# Editing a nanobody against the ribonuclease P protein

The target is the protein component of bacterial ribonuclease P.

Target sequence: MLKKGLRLRKKEDFDRVFRSGKPLFFNEIGCRYLEGGSSLRLGFSFSKKHLPLAVDRNRLRRVLSEAFFQLKEEWPEHGDIIFFTVKKPKKTDMTTGRAIIRSLFEQIKKSQKAKQL

Starting nanobody, numbered sequentially along the chain: QVQLQESGGGLVQPGGSLRLSCAASGFTSSAPEMSWVRQAPGEGREWVSYINWDGGSTYYADSVKGRFTIARDNVKNTLYLLMDSLKSDDTAVYYCARKDPRRFIFDDPDAYDVWGQGTQVTVSS

In silico complex, binder last:
């Protein structure tokens, strides 16, 4: 479970990130990233279409949250990130979770570098 | 109003290639997220590929990954689907569609609010 200060909570913020955040993808998982703000905030929105059981959605959230903390040196400095499923995940283990977080954060950093040019 | 018109379909042999185009009109100040969706005879609509507003993010269904390429030209307001290594299973009517920005899911036809009329692709020996 993410610390309270790192959690994207407000509906308005979720709606803004869905509407304006850049979508990035790795295998069955994606995120929307919206740069801005003074801190890093994370949210999760896993579709019941892809993960019908709440226990499976909660497992994926825990795996991604733990992978996020294991990869602290790769964090963006700030912005809003919502993780979502693009299709049904094949695996939800920690090795997969770390691969997802590493790939998506690399893509965020690439996007930031391209914007500076 | 926003209108979409597909073209470039036709009859092709297995292993062949086609390029589909989707001409868009009526877009306002920003380019929308777009997808290609196909429908084979007697089947439901199958999402094929997604592209974001500037073309920087793309995603493909497993059935076409590595064979199809989605691209866009925002100066010409045109969406493309480059199809290589075509198989008989690719036979379908292909639609371009505008994603509803309020929907986060990509692989559900209900996430799309403007549709073209479709172009027929037939892959047969």
């Amino acid at each position: 479970m993410l610390k309270k200060g790192l959690r994207l909570r407000k509906k308005e913020d979720f709606d803004r990130v869905f509407r304006s955040g850049k979508p990035l993808f790795f295998n069955e998982i994606g995120c929307r990233y919206l740069e801005g703000g003074s801190s890093l905030r994370l949210g999760f929105s896993f579709s019941k279409k892809h993960l019908p059981l709440a226990v499976d959605r909660n497992r994926l959230r825990r795996v991604l949250s733990e992978a996020f903390f294991q990869l602290k040196e790769e964090w963006p400095e700030h912005g809003d990130i919502i993780f979502f499923t693009v299709k049904k995940p094949k695996k939800t283990d920690m090795t997969t979770g770390r691969a997802i977080i590493r790939s998506l954060f690399e893509q965020i950093k690439k996007s930031q570098k391209a914007k500076q040019l | 109003q926003v209108q979409l018109q597909e073209s470039g379909g036709g009859l092709v042999q297995p292993g062949g290639s086609l390029r589909l185009s989707c001409a868009a009109s009526g877009f306002t100040s920003s380019a929308p997220e777009m997808s290609w969706v196909r429908q084979a005879p007697g089947e439901g609509r199958e999402w094929v590929s997604y592209i974001n507003w500037d073309g920087g993010s793309t995603y493909y269904a497993d059935s076409v990954k590595g064979r199809f390429t989605i691209a866009r030209d925002n100066v010409k307001n045109t969406l493309y689907l480059l199809m290589d290594s075509l198989k008989s299973d690719d036979t379908a009517v292909y639609y371009c569609a505008r994603k509803d920005p309020r929907r986060f899911i990509f692989d559900d036809p209900d996430a799309y609010d403007v549709w073209g009329q479709g172009t027929q692709v037939t892959v047969s020996s």

Every structure and binding outcome here comes from computation, and nothing was measured.

What happens when the nanobody takes Phe104Ser and Asp107Ser together in CDR3, its third binding loop? The design is a much poorer predicted binder, so the starting nanobody remains the parent sequence. In the parent, Phe104 rests against target Phe18 and Ser47, while Asp107 forms a salt bridge with target Lys49 and hydrogen bonds with Lys49 and His50. The serines remove both a ring and a charge, and the binder can no longer be placed reliably. Either edit could be responsible.

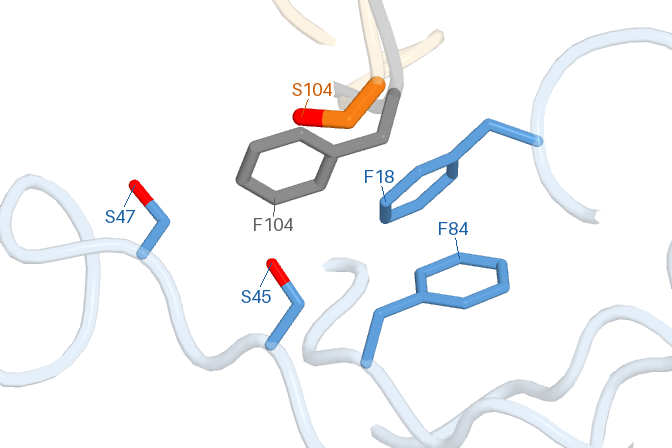
Phe104Ser, overlaid on the parent's pose near target Phe18, Ser45, Ser47 and Phe84, with the old side chain gray, the new one orange and target residues blue. Only one of the repeated predictions is pictured each time, with dashes for its possible hydrogen bonds; the text counts only contacts that most of the models share.

How does Glu33Gln in CDR1 fare alongside Asp108Gln in CDR3? The pair makes a far poorer predicted binder. The parent's Glu33 forms a salt bridge with Arg32 on a target strand, and its Asp108 only grazes target Lys49. With both acids turned into neutral amides, the nanobody docks differently: Gln33 lies against target Arg62, and Gln108 brushes the target's N-terminus. Losing the salt bridge is a plausible cause, though the edits are not separated.

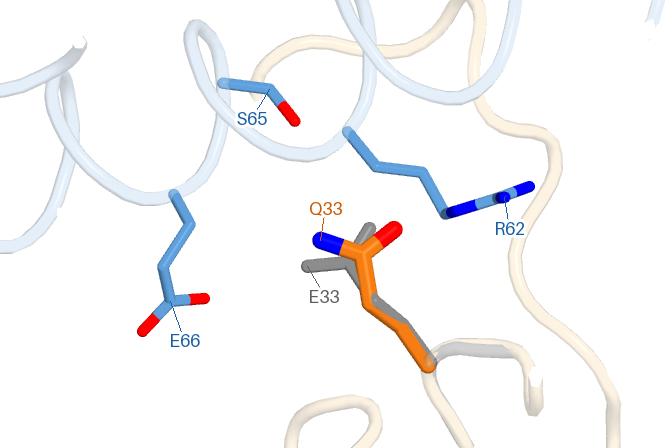
Glu33Gln, with the parent overlaid on the new pose, near target Arg62, Ser65 and Glu66.

What does Phe104Leu do on its own? It gives a much poorer predicted binder. The ring that met target Phe18 and Ser47 is gone, and no dependable pose emerges. Leucine is still hydrophobic, so greasiness alone seems insufficient at this CDR3 position, which may need a broad aromatic surface.

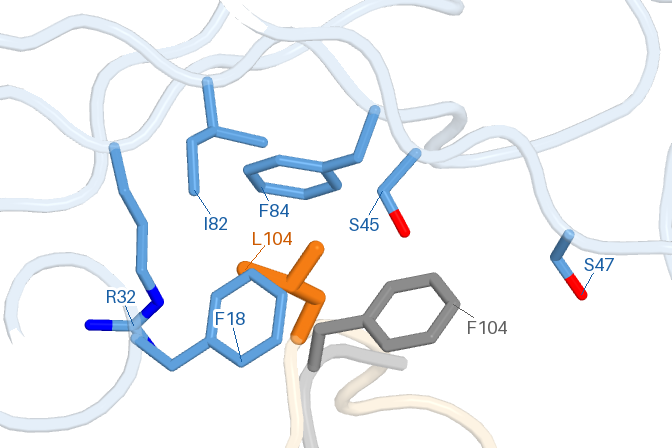
Phe104Leu among target Phe18, Arg32, Ser45, Ser47, Ile82 and Phe84.

What comes of Asn52Asp in CDR2? This design is a better predicted binder. Asn52 sits against target Pro23, and aspartate, nearly identical in shape, keeps that contact while adding a salt bridge to target Lys22. The binder's Asp54 now pairs with the same lysine, while Ser57 gains contact with target Phe25 and Phe106 with target Val86. The likely benefit is a complementary charge that needs no extra room. Asn52Asp is carried forward into the parent sequence.

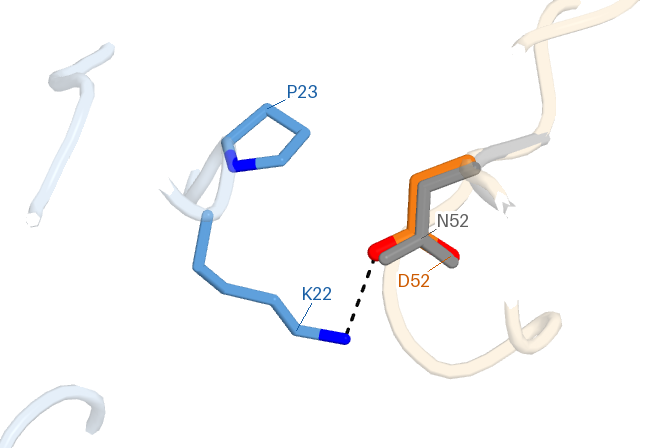
Asn52Asp beside target Lys22 and Pro23.

How does this new parent respond to Phe106His with Asp108Gln? The result is a far poorer predicted binder. In the parent's CDR3, Phe106 lies on a hydrophobic patch made of target Phe25, Phe84 and Val86, whereas Asp108 hardly reaches target Lys49. Histidine keeps a ring but is more polar, which may suit that patch less well. With two edits and no trustworthy pose, the cause stays open.

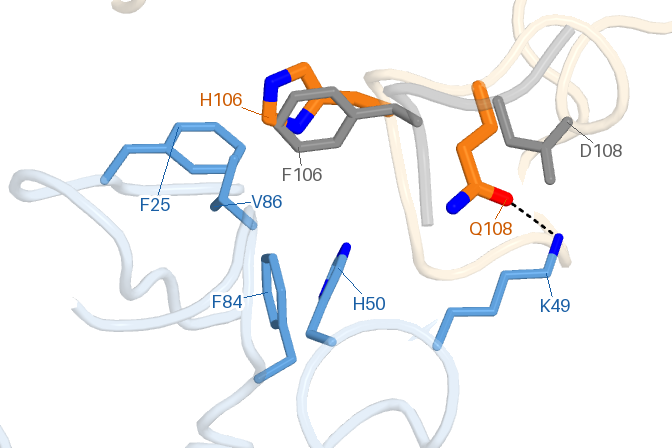
Phe106His and Asp108Gln with target Phe25, Lys49, His50, Phe84 and Val86.

What about the neighbouring CDR3 edits Ile105Asp and Phe106Ser? Together they produce a much poorer predicted binder. The parent's Ile105 leans on target Lys49 and His50, and its Phe106 covers the hydrophobic patch. Swapping both for small polar residues strips nonpolar surface from the loop, which may be why the model finds no convincing placement.

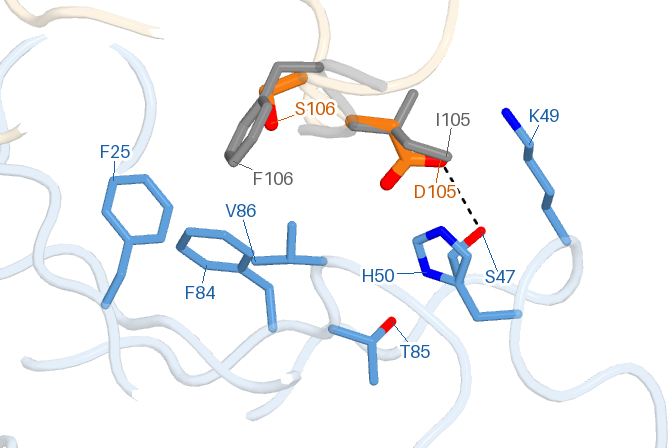
Ile105Asp and Phe106Ser near target Phe25, Lys49, His50, Phe84 and Val86.

And Phe106Ser by itself? It too is a much poorer predicted binder than the parent sequence. Serine is too small to stand in for a ring against target Phe25, Phe84 and Val86, and the pose is again uncertain. This suggests that, with the rest of the loop as it stands, the binder depends on the packing that Phe106 supplies.

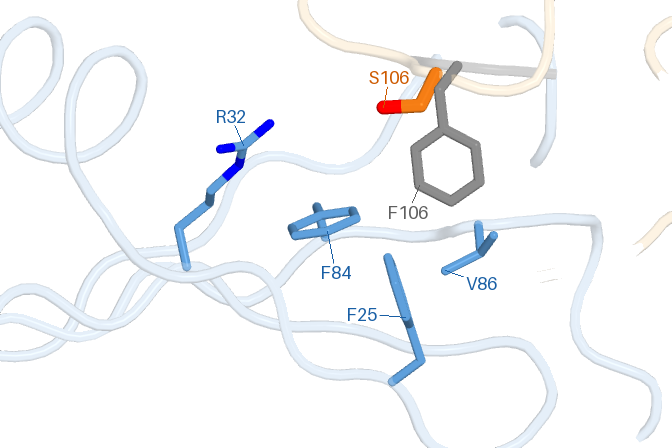
Phe106Ser, overlaid on the parent's pose, with target Phe25, Arg32, Phe84 and Val86.

What is the effect of Thr58Met in CDR2? Predicted binding is about the same, and the parent sequence is kept. Threonine only skims target Phe25, and the longer methionine does no more. Its extra hydrophobic surface apparently finds little to cover.

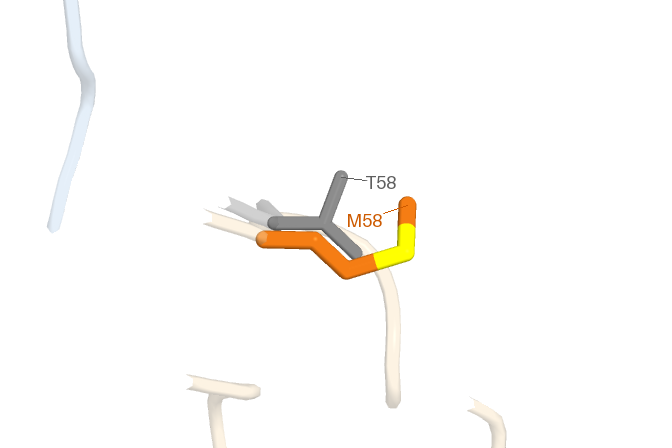
Thr58Met, with no target residue close enough to be drawn.

How does Thr58Ser compare? This design is also a comparable predicted binder, and the edit is not adopted. Serine lacks threonine's methyl group yet makes the same glancing contact with target Phe25. Since both a longer and a shorter side chain are tolerated, position 58 looks peripheral.

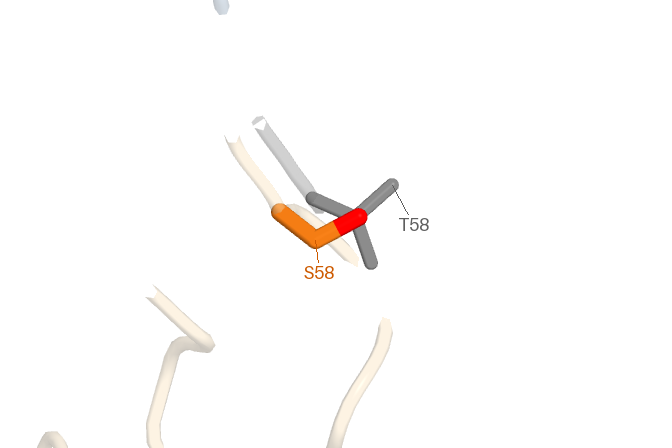
Thr58Ser, with no target residue near enough to show.

What follows from Ile105Gln and Asp107Gln in CDR3? The design comes out roughly level with the parent sequence, which stays in place. Ile105's packing against target Lys49 and His50 gives way to faint contact with Ser47 and His50. Position 107 gives up its bonds to target Lys49 and His50, but the new glutamine settles against target Val86 and hydrogen bonds to its backbone. Elsewhere, the binder's Tyr59 stops packing against target Asn27, and Phe106 leaves target Val86. The new interactions may offset the losses, suggesting that this stretch of loop has more than one workable arrangement.

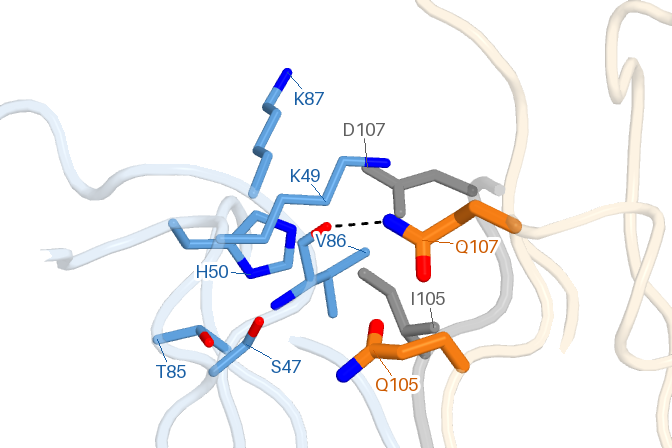
Ile105Gln and Asp107Gln with target Ser47, Lys49, His50, Thr85, Val86 and Lys87.

What if Pro101Glu is combined with Phe104Ser? That yields a far poorer predicted binder. The parent's Pro101 only brushes Phe18 and Arg19 of the target, although a proline can matter by restraining a loop. Its Phe104 rests on target Phe18. The variant has no reliable pose, which fits the earlier losses at position 104, but a change in CDR3 shape could contribute too.

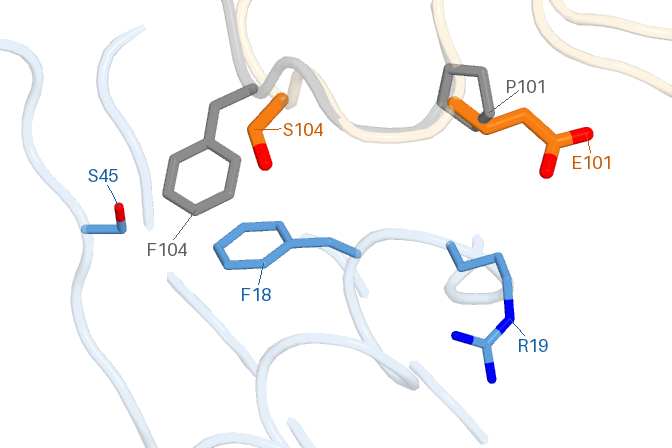
Pro101Glu and Phe104Ser, overlaid on the parent's pose, near target Phe18, Arg19 and Ser45.

How does the single CDR1 edit Glu33Tyr turn out? It makes a much poorer predicted binder. Tyrosine is bulky and neutral, so it cannot reproduce glutamate's salt bridge with target Arg32, and the model settles on no clear complex. Both designs that remove this acid do badly, which points to the charge pair as an anchor.

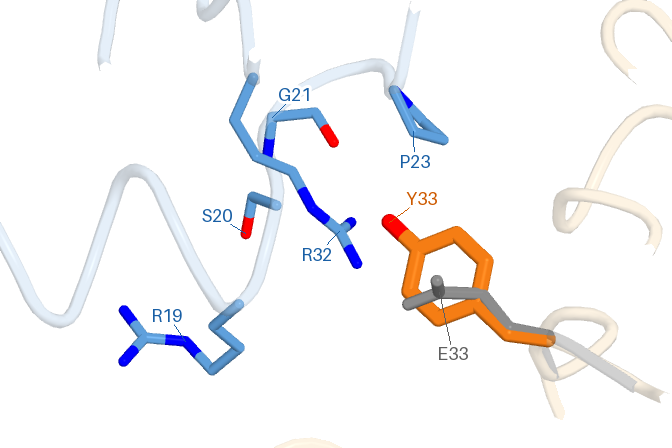
Glu33Tyr, overlaid on the parent's pose, with target Arg19, Ser20, Gly21, Pro23 and Arg32.

What do Ser57Ile in CDR2 and Phe106Leu in CDR3 do together? They give a poorer predicted binder. Ser57 hydrogen bonds to the backbone of target Pro23 and nestles against Pro23 and Phe25. Isoleucine touches target Lys22, Leu24 and Phe25 but has no hydroxyl for that bond. Leu106 keeps target Phe25 while losing Phe84 and Val86. In addition, Ile105 picks up target Ser47 and Tyr59 loses its packing with target Asn27. The missing hydrogen bond or the reduced coverage of the patch could each explain the decline.

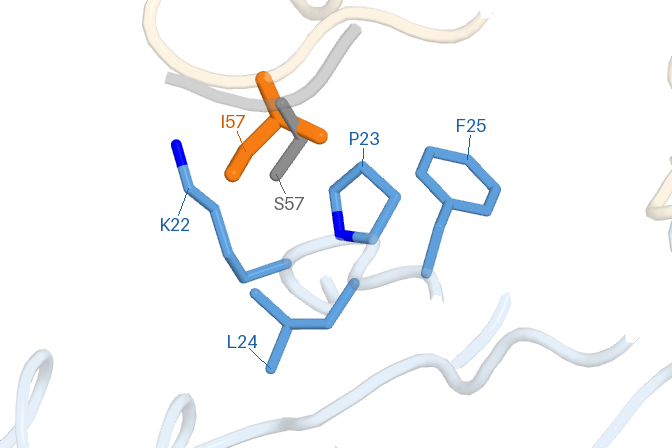
Ser57Ile beside target Lys22, Pro23, Leu24 and Phe25.

Where does Asp54Gly in CDR2 lead? To a poorer predicted binder. Asp54 shares target Lys22 with the binder's Asp52, while glycine makes no lasting contact with the target. The binder's Trp53 gains a contact with target Ser20, evidently without making up the difference. The lysine seems to favor two acidic partners, though glycine may also loosen the loop.

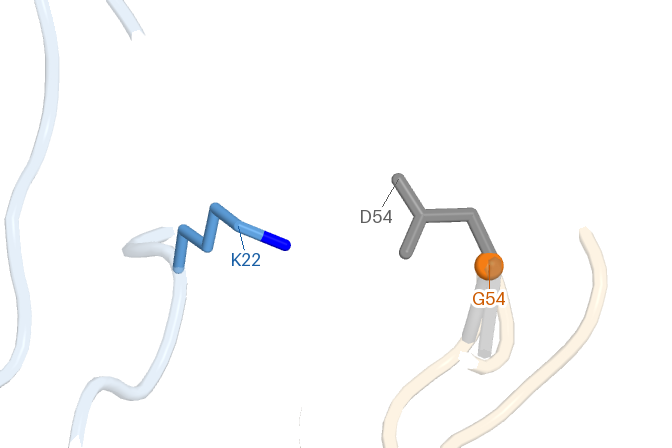
Asp54Gly next to target Lys22.

What does Ser57Asn change? The design is a poorer predicted binder. Asparagine preserves the hydrogen bond to the backbone of target Pro23 and the contact with Phe25, losing only the packing against the proline. So small a difference does not fully explain the result, but compact serine may simply fit this strand more closely.

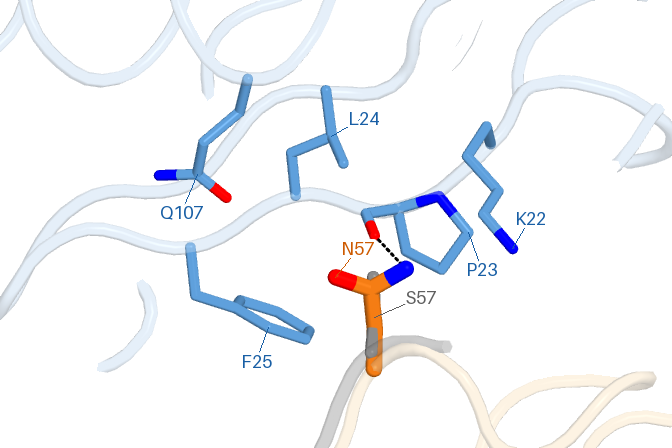
Ser57Asn with the target's Lys22, Pro23, Leu24, Phe25 and Gln107.

How does the binder fare with Ser57Tyr and Phe104His? It becomes a far poorer predicted binder. Tyrosine puts a large ring where serine fitted against target Pro23 and Phe25, and histidine offers target Phe18 a smaller, more polar partner than phenylalanine. No credible pose results, so crowding at 57 and weaker packing at 104 both remain possible reasons.

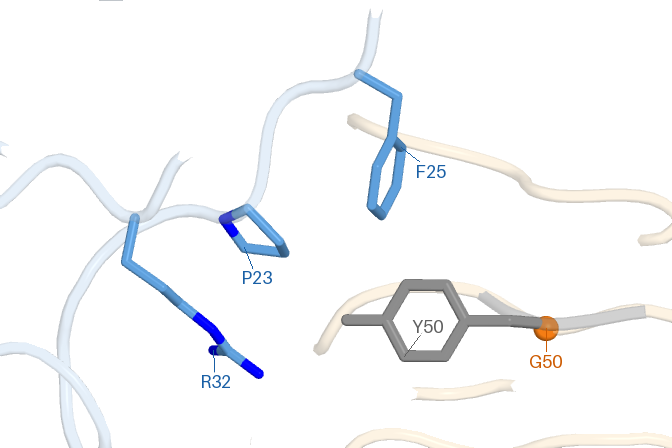
Tyr50Gly, overlaid on the parent's pose, near target Pro23, Phe25 and Arg32.

What about Tyr50Gly, the CDR2 edit tried on the same parent just before that pair? It is a much poorer predicted binder. Tyr50 lies across target Pro23 and Phe25, both natural partners for an aromatic ring. Glycine removes the side chain entirely, probably leaving a gap, and the nanobody loses its well-defined position on the target.

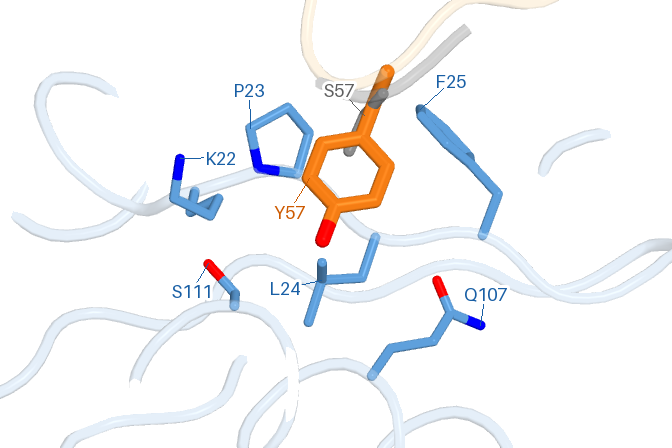
Ser57Tyr with the target's Lys22, Pro23, Leu24, Phe25, Gln107 and Ser111.

What happens when Phe104Trp is paired with Phe106Ser? This design is a much better predicted binder, and both edits are kept. Where Phe104 met only target Phe18, tryptophan reaches Phe14 and Phe18 on a target helix and Arg32, Ile82 and Phe84 on the strands. It also touches and hydrogen bonds to target Ser45. Ser106 leaves the hydrophobic patch largely open, just grazing target His50 and Val86, but the binder's Ile105 now lies against target Pro23, Phe25, Arg32 and Phe84. Framework Trp47 gains contact with target Val86 and Lys87. A few contacts lapse: Trp53 with target Gly21, Ser57 with target Phe25, and Tyr59's hydrogen bond to target Asn27.

Because Phe106Ser alone is strongly unfavorable in the same parent, the turnaround can be traced to Trp104, whose larger ring system probably anchors the loop more firmly. Whether serine helps by making room is unknown, since Phe104Trp is never tried alone.

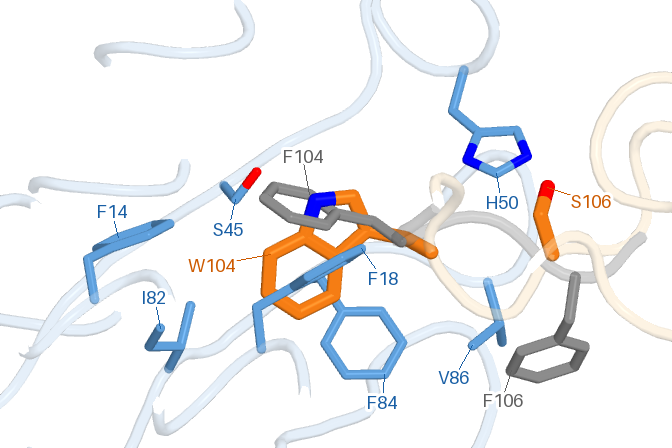
Phe104Trp and Phe106Ser with target Phe14, Phe18, Ser45, His50, Ile82, Phe84 and Val86.

The best design overall carries Asn52Asp, Phe104Trp and Phe106Ser. It is a far better predicted binder than the starting nanobody, and its interface is modelled with confidence.

Final sequence: QVQLQESGGGLVQPGGSLRLSCAASGFTSSAPEMSWVRQAPGEGREWVSYIDWDGGSTYYADSVKGRFTIARDNVKNTLYLLMDSLKSDDTAVYYCARKDPRRWISDDPDAYDVWGQGTQVTVSS

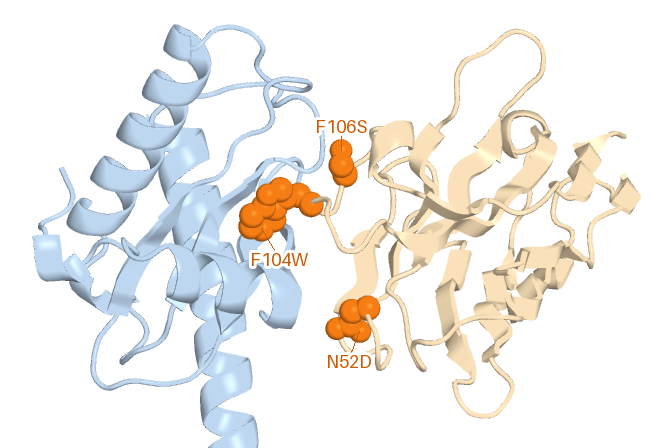
The whole final complex, with the target pale blue, the binder pale orange and the side chains changed by Asn52Asp, Phe104Trp and Phe106Ser as orange spheres.

Against this target, the predictions favor hydrophobic packing supported by well-placed acids. Binder position 104 wants a large aromatic side chain, with tryptophan, alongside Ser106, filling the site around target Phe14, Phe18, Ile82 and Phe84. Tyr50 covers target Pro23 and Phe25, and a small serine at 57 bonds to the proline's backbone. Among the acids, Glu33 pairs with target Arg32, and Asp52 and Asp54 with target Lys22. Asp108 and Asp110 meet target Lys49 in the final model, though neither is tested alone.

The predictions disfavor removing the acids at 33 or 54, stripping the ring from 50, enlarging 57, or putting a smaller residue at 104. Shrinking Phe106 is favorable only in the company of Trp104. There is more freedom at position 58, and at 105 and 107, which accept glutamines together with little change in predicted binding.